# Side-chain replacements in a minibinder against transcription factor E

The target was transcription factor E from a Thermoprotei archaeon.

Target sequence: MIDRREVLVQVGGLVLGEVAKMILELLLRRGEMTDEELSSELNMPVNDVRRVLHKLFEMQLVRYRRVRDPKVGWYSYFWRVTDERPEIVLEQRKRKVVEKLKELLRYETENSFFACPQCRARYTYSEALSSMFQCPACGSYLEEYDNSKRVRALRELIERLASLKIE

Starting binder sequence: QRLEEMIRRLREVAERGDPQSIIVLIFVLEFMEEEYVRTGRRNRRTRREYRRLIEELIELLIEALEK

All structures and changes in binding here were predictions, with nothing measured.

## F31P

The predicted binding verdict for F31P was steady, so the starting design stayed. In the binder's second helix, Phe31 lay against target Val15 and Met59, and proline reached both as well. Nearby, binder Phe27 traded target Val11 for Lys94 and Ile166. Proline usually strains a helix, but any such cost did not show in the outcome.

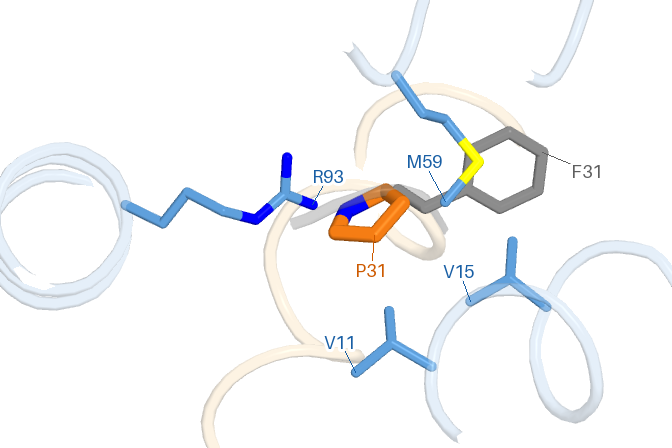
F31P, with the old side chain in gray, the new one in orange, and target Val11, Val15, Met59 and Arg93 in blue. Here and below, any dashes link polar atoms that lie close in one sampled model; the discussion ignores those that don't recur across predictions.

## F31Y

For F31Y, the computed binding call was unchanged from the starting design, and Phe31 was retained. Tyrosine kept the aromatic ring and the contacts with target Val15 and Met59. Its hydroxyl apparently added nothing useful beside these nonpolar side chains.

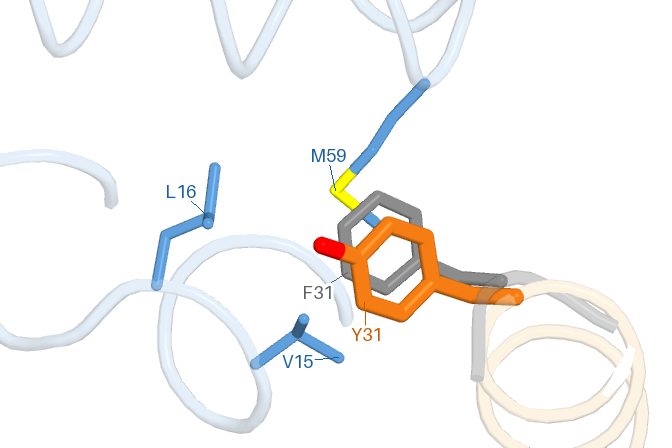
F31Y beside target Val15, Leu16 and Met59.

## E55L

Against the starting design, E55L likely lost on predicted binding and was dropped. Glu55, in the binder's third helix, had only grazed target Arg122 and Arg150. Removing a negative charge near two arginines may have cost some attraction, but the variant could not be placed reliably on the target, leaving that explanation tentative.

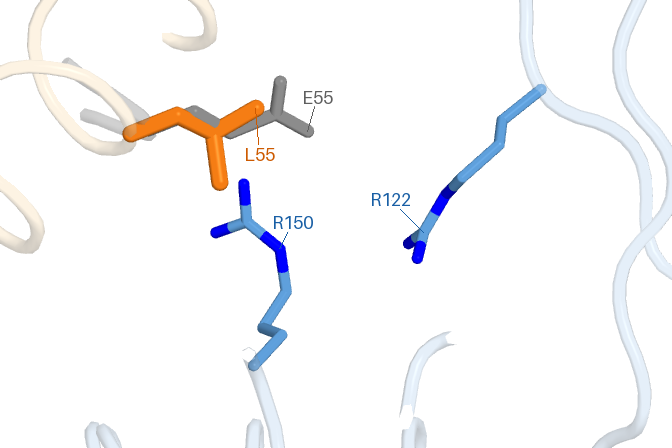
E55L with target Arg122 and Arg150.

## E30Q

Once E30Q was made, the modelled interaction was preserved at its starting level, and the replacement was not kept. Glu30, in the binder's second helix, had formed salt bridges with target Arg93 and Lys96 and touched Val97. Glutamine held only Arg93, through packing and a hydrogen bond. A neutral polar partner therefore seemed sufficient for this basic patch.

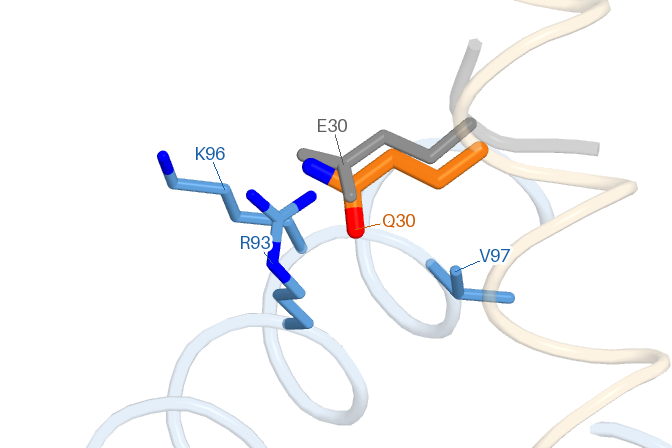
E30Q near target Arg93, Lys96 and Val97.

## M6D

Next to the starting design, the M6D variant was predicted to bind about equally well and was set aside. Met6, in the binder's first helix, had rested on target Val15, whereas aspartate found no lasting partner. Binder Met32 also left Val15, while binder Leu29 and Glu33 reached target Leu101 and Lys100, respectively. Those gains may have offset the losses, or the lost packing may have mattered little.

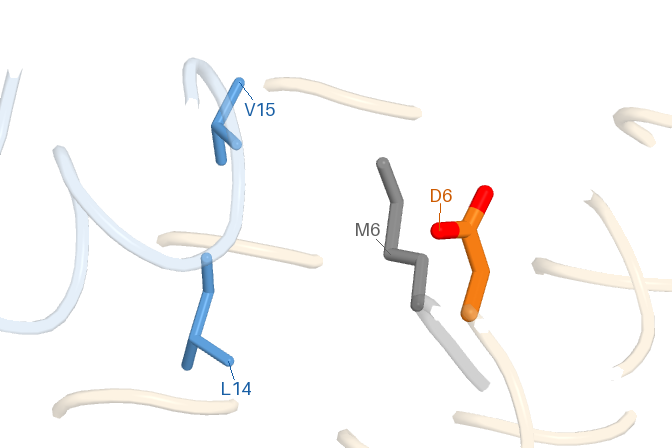
M6D alongside target Leu14 and Val15.

## E55L, I58K and E66Q

For E55L, I58K and E66Q together, the computed verdict was steady binding, and none was carried forward. All three sat in the binder's third helix. Leu55 lost glutamate's marginal contacts with the target arginines, and Lys58 gave up isoleucine's packing against target Leu101 and Leu157. Gln66 skimmed target Lys149 and Ala153 instead of Arg160.

The contacts did not explain why this combination held level when E55L alone had not.

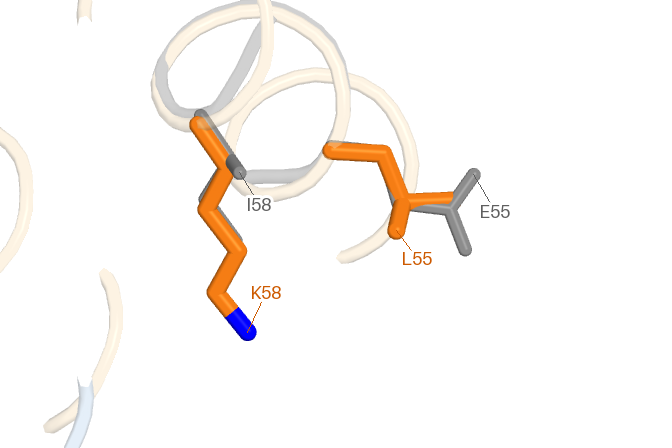
I58K and E55L, with the old binder overlaid on the new pose and no target residue near enough to draw.

## R51D

For R51D, the predicted binding call was an improvement over the start, making this the best design so far. Arg51, in the binder's third helix, had hydrogen-bonded to target Tyr107. Aspartate instead formed salt bridges with target Arg122 and Arg150, plus a backbone hydrogen bond to Arg150. Reversing the charge probably let this position complement a basic patch that arginine had suited poorly.

Farther away, binder Gln20 gained a hydrogen bond to target Gln10, and binder Glu34 a salt bridge to target Lys100. Binder Leu29 took over from Ile58 in touching target Leu101.

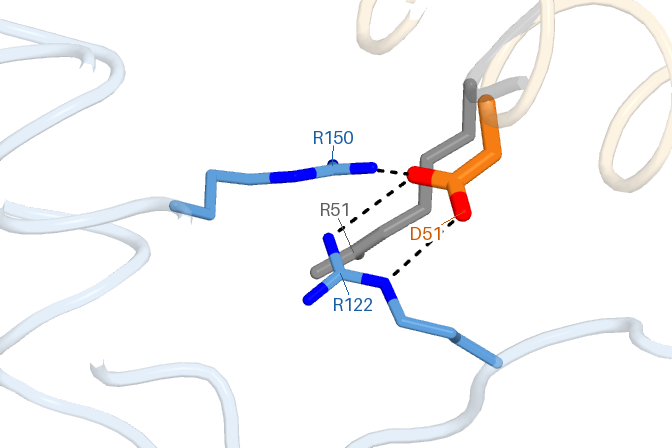
R51D with target Arg122 and Arg150, the old binder superimposed on the new pose.

## E30K

Against the best design so far, E30K likely lost on predicted binding by a wide margin, so Glu30 stayed. That binder glutamate had paired with target Arg93 and Lys96, while the lysine variant yielded no dependable bound arrangement. Since neutral glutamine had been tolerated earlier, repulsion from the added positive charge seemed a better explanation than the loss of salt bridges alone.

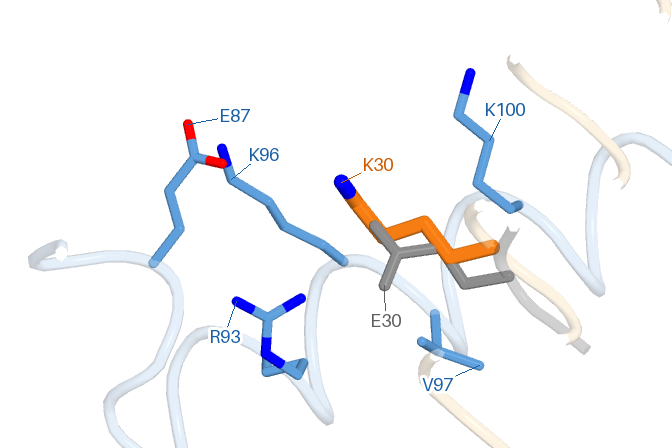
E30K among target Glu87, Arg93, Lys96, Val97 and Lys100.

## Q1M

With Q1M in place, the computed interaction remained about as strong as in the best design so far, and the replacement was left out. Gln1, at the binder's amino terminus, had no persistent contact, and methionine merely brushed target Gly13, Leu14 and Gly17. Such a glancing touch probably buried little surface. A distant new salt bridge between binder Glu66 and target Arg160 brought no net gain either.

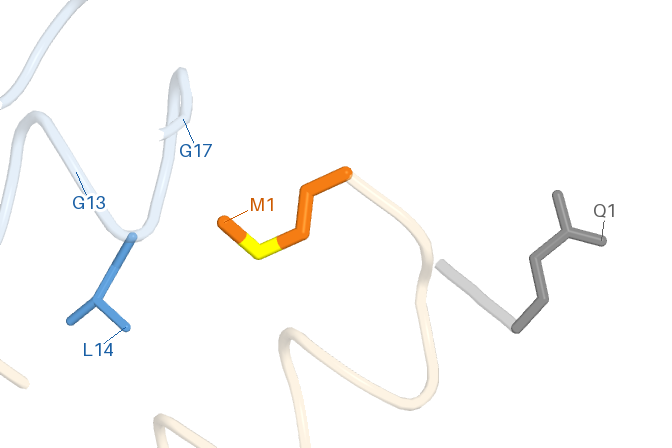
Q1M near target Gly13, Leu14 and Gly17, with the old binder aligned to the new pose.

## F31H

Next to the best design so far, the F31H variant was predicted to bind far worse and was discarded. Binder Phe31 had touched target Met59, and histidine touched both Met59 and Val15. However, the contacts that binder Gln20, Leu29 and Glu34 had gained with R51D disappeared.

A polar imidazole may have suited this greasy patch less than proline or tyrosine's benzene ring did. Those variants preceded R51D, though, and the local contacts alone did not explain so large a drop.

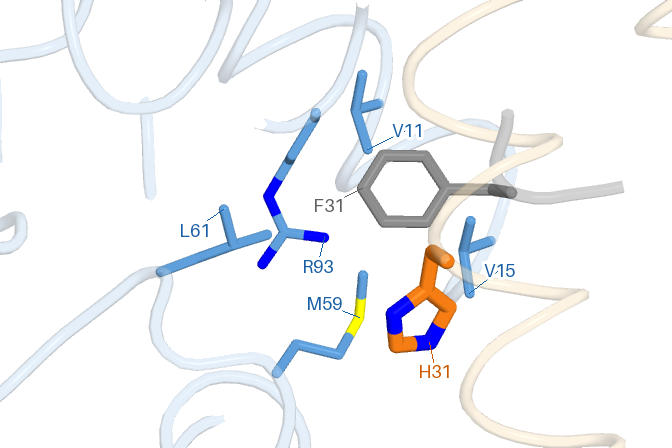
F31H with target Val11, Val15, Met59, Leu61 and Arg93.

## P19K, I26M and E66R

The verdict on P19K, I26M and E66R was improved predicted binding, and all three joined R51D in the best design so far. In the binder's second helix, Lys19 kept proline's contact with target Ile2 and added a hydrogen bond to the backbone of target Lys165. The longer, flexible Met26 retained isoleucine's partners, target Val97 and Leu161, and also reached Lys94.

In the third helix, binder Glu66 had sat near the like-charged target Glu156. Arginine turned that into a salt bridge, although it lay close to target Arg160. Each change was chemically plausible, but none was tested alone, so the credit belonged to the set.

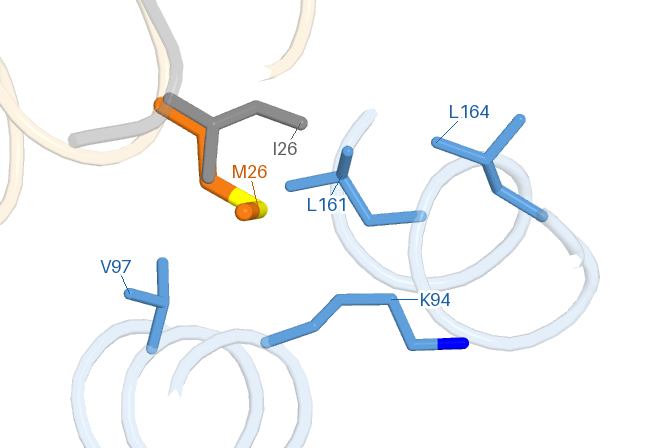
I26M beside target Lys94, Val97, Leu161 and Leu164.

## K19L

For K19L, the modelled binding call was unchanged from the best design so far, which kept Lys19. Leucine still touched target Ile2 and exchanged the hydrogen bond to the target's Lys165 backbone for packing against Leu164. That hydrogen bond thus appeared replaceable, although a new salt bridge between binder Arg38 and target Glu58 may have helped compensate.

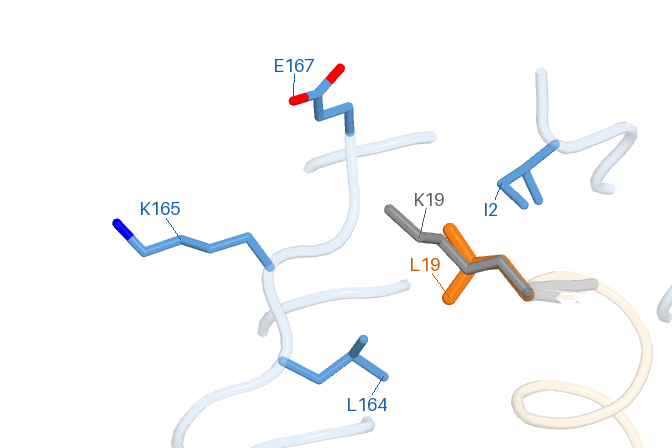
K19L with target Ile2, Leu164, Lys165 and Glu167.

## K19Y, E34Q and E55P

Against the best design so far, K19Y, E34Q and E55P together likely lost heavily on computed binding and were rejected. Binder Tyr19 kept lysine's contacts, added packing with target Leu164 and Ile166, and hydrogen-bonded to the backbone of target Glu167. Meanwhile, binder Gln34 lost glutamate's hold on target Lys100, and binder Pro55 touched target Arg150 without the former salt bridge.

Lost charge pairs and a proline within the third helix could have outweighed tyrosine's extra contacts, but no single replacement could be blamed.

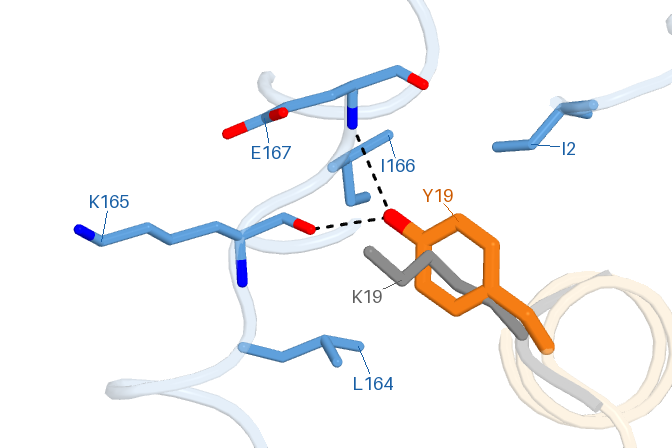
K19Y among target Ile2, Leu164, Lys165, Ile166 and Glu167.

## R47I

Once R47I was made, the predicted interaction was undermined relative to the best design so far, so Arg47 remained. From the binder's third helix, this arginine had hydrogen-bonded to the backbone of target Arg122, leaned on Tyr123 and formed a salt bridge with Glu127. Isoleucine sustained none of these, presumably because it lacked the reach, charge and side-chain hydrogen-bond donors.

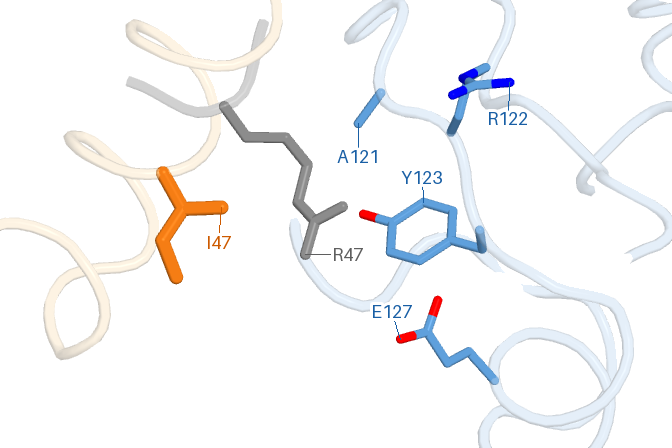
R47I near target Ala121, Arg122, Tyr123 and Glu127.

## M32V

Next to the best design so far, the M32V variant was expected to bind about equally well and was not adopted. Met32, in the binder's second helix, had reached target Val15, while the shorter valine made no stable contact. The salt bridge between binder Glu34 and target Lys100 also vanished, suggesting that neither interaction was essential.

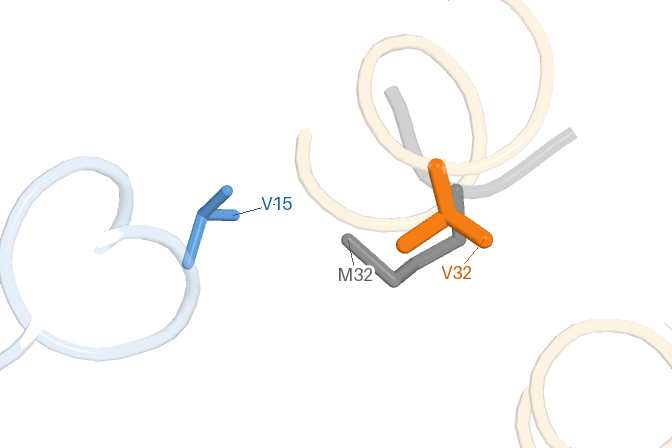
M32V with target Val15.

## I62L

The computed binding verdict for I62L was an improvement, and it entered the best design so far. In the binder's third helix, leucine met the same target residues as isoleucine had: Ala153, Glu156 and Leu157. Binder Glu55 also gained packing against target Arg150. With the local partners unchanged, the cause was uncertain, but leucine's different branching may have fitted better, and it generally favors helices more than isoleucine does.

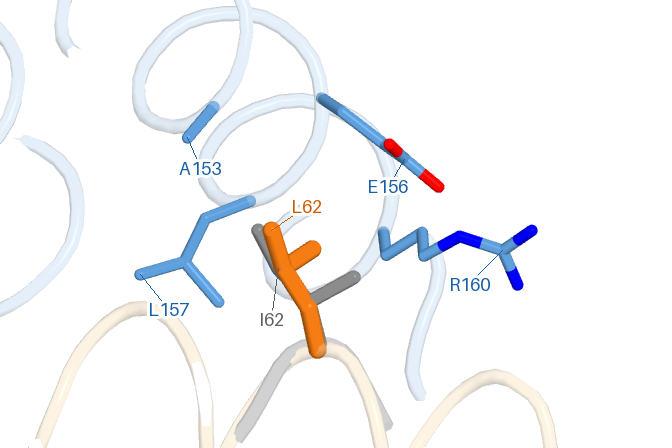
I62L beside target Ala153, Glu156, Leu157 and Arg160.

## Q20S, V24G and E33R

For Q20S, V24G and E33R, all in the binder's second helix, the call was weaker predicted binding than the best design so far, and none was kept. Gln20 had hydrogen-bonded to target Gln10 and the Asp3 backbone, and Val24 had nestled against target Val7 and Gln10. Serine and glycine made only faint contacts, while Arg33 touched target Leu104 as glutamate had.

Binder Phe27 also lost target Val7, Val11 and Val97. Smaller side chains and glycine's flexibility may have loosened this helix, although the three effects could not be separated.

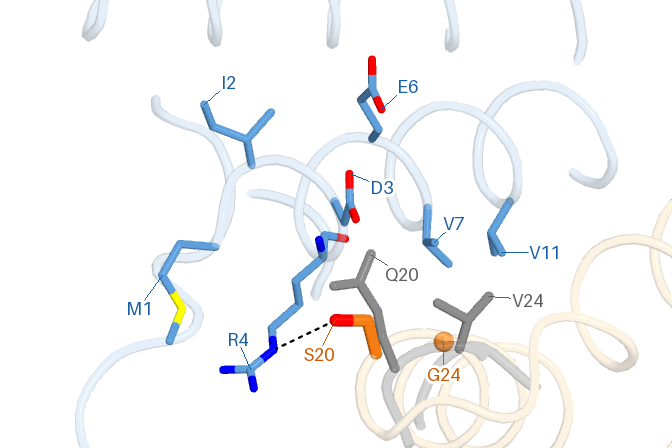
Q20S and V24G near target residues including Asp3, Arg4, Val7 and Val11.

## The best design and what the target favored

The best design overall carried P19K, I26M, R51D, I62L and E66R, and was predicted to bind far better than the start.

Final binder sequence: QRLEEMIRRLREVAERGDKQSIIVLMFVLEFMEEEYVRTGRRNRRTRREYDRLIEELIELLLEALRK

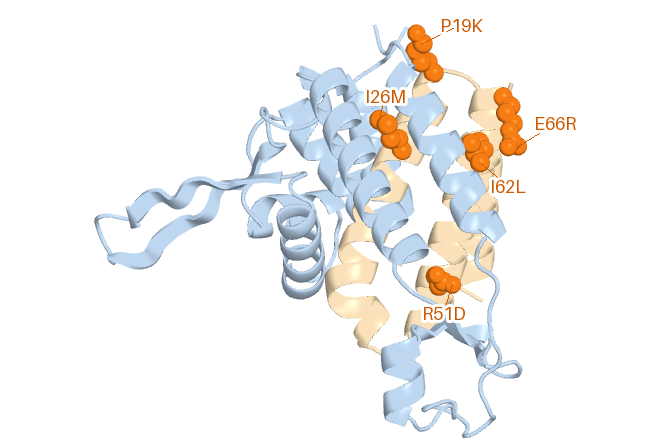
The whole final complex, with the target in pale blue, the binder in pale orange and side chains differing from the start as orange spheres.

The predictions favored a nonpolar face on the binder's second helix. Ile23, Val24, Met26, Phe27, Val28 and Phe31 covered target residues including Ile2, Val7, Val11, Met59 and Val97. In the third helix, binder Ile58, Leu61, Leu62 and Leu65 lined the target helix around Leu157, with leucine preferred over isoleucine at 62.

Around that core, the models favored complementary charges: binder Asp51 and Glu55 at the target's Arg122 and Arg150 patch, binder Arg47 at target Glu127, and glutamate or glutamine at binder position 30 beside target Arg93. Binder Gln20 supplied hydrogen bonds, while Lys19, Met26 and Arg66 were supported only as a group, and leucine served equally at 19.

The predictions argued against giving the binder lysine at 30, histidine at 31, isoleucine at 47 or leucine alone at 55. Less certainly, because the evidence came from combined replacements, they also disfavored proline at 55 and shrinking the side chains at 20 and 24.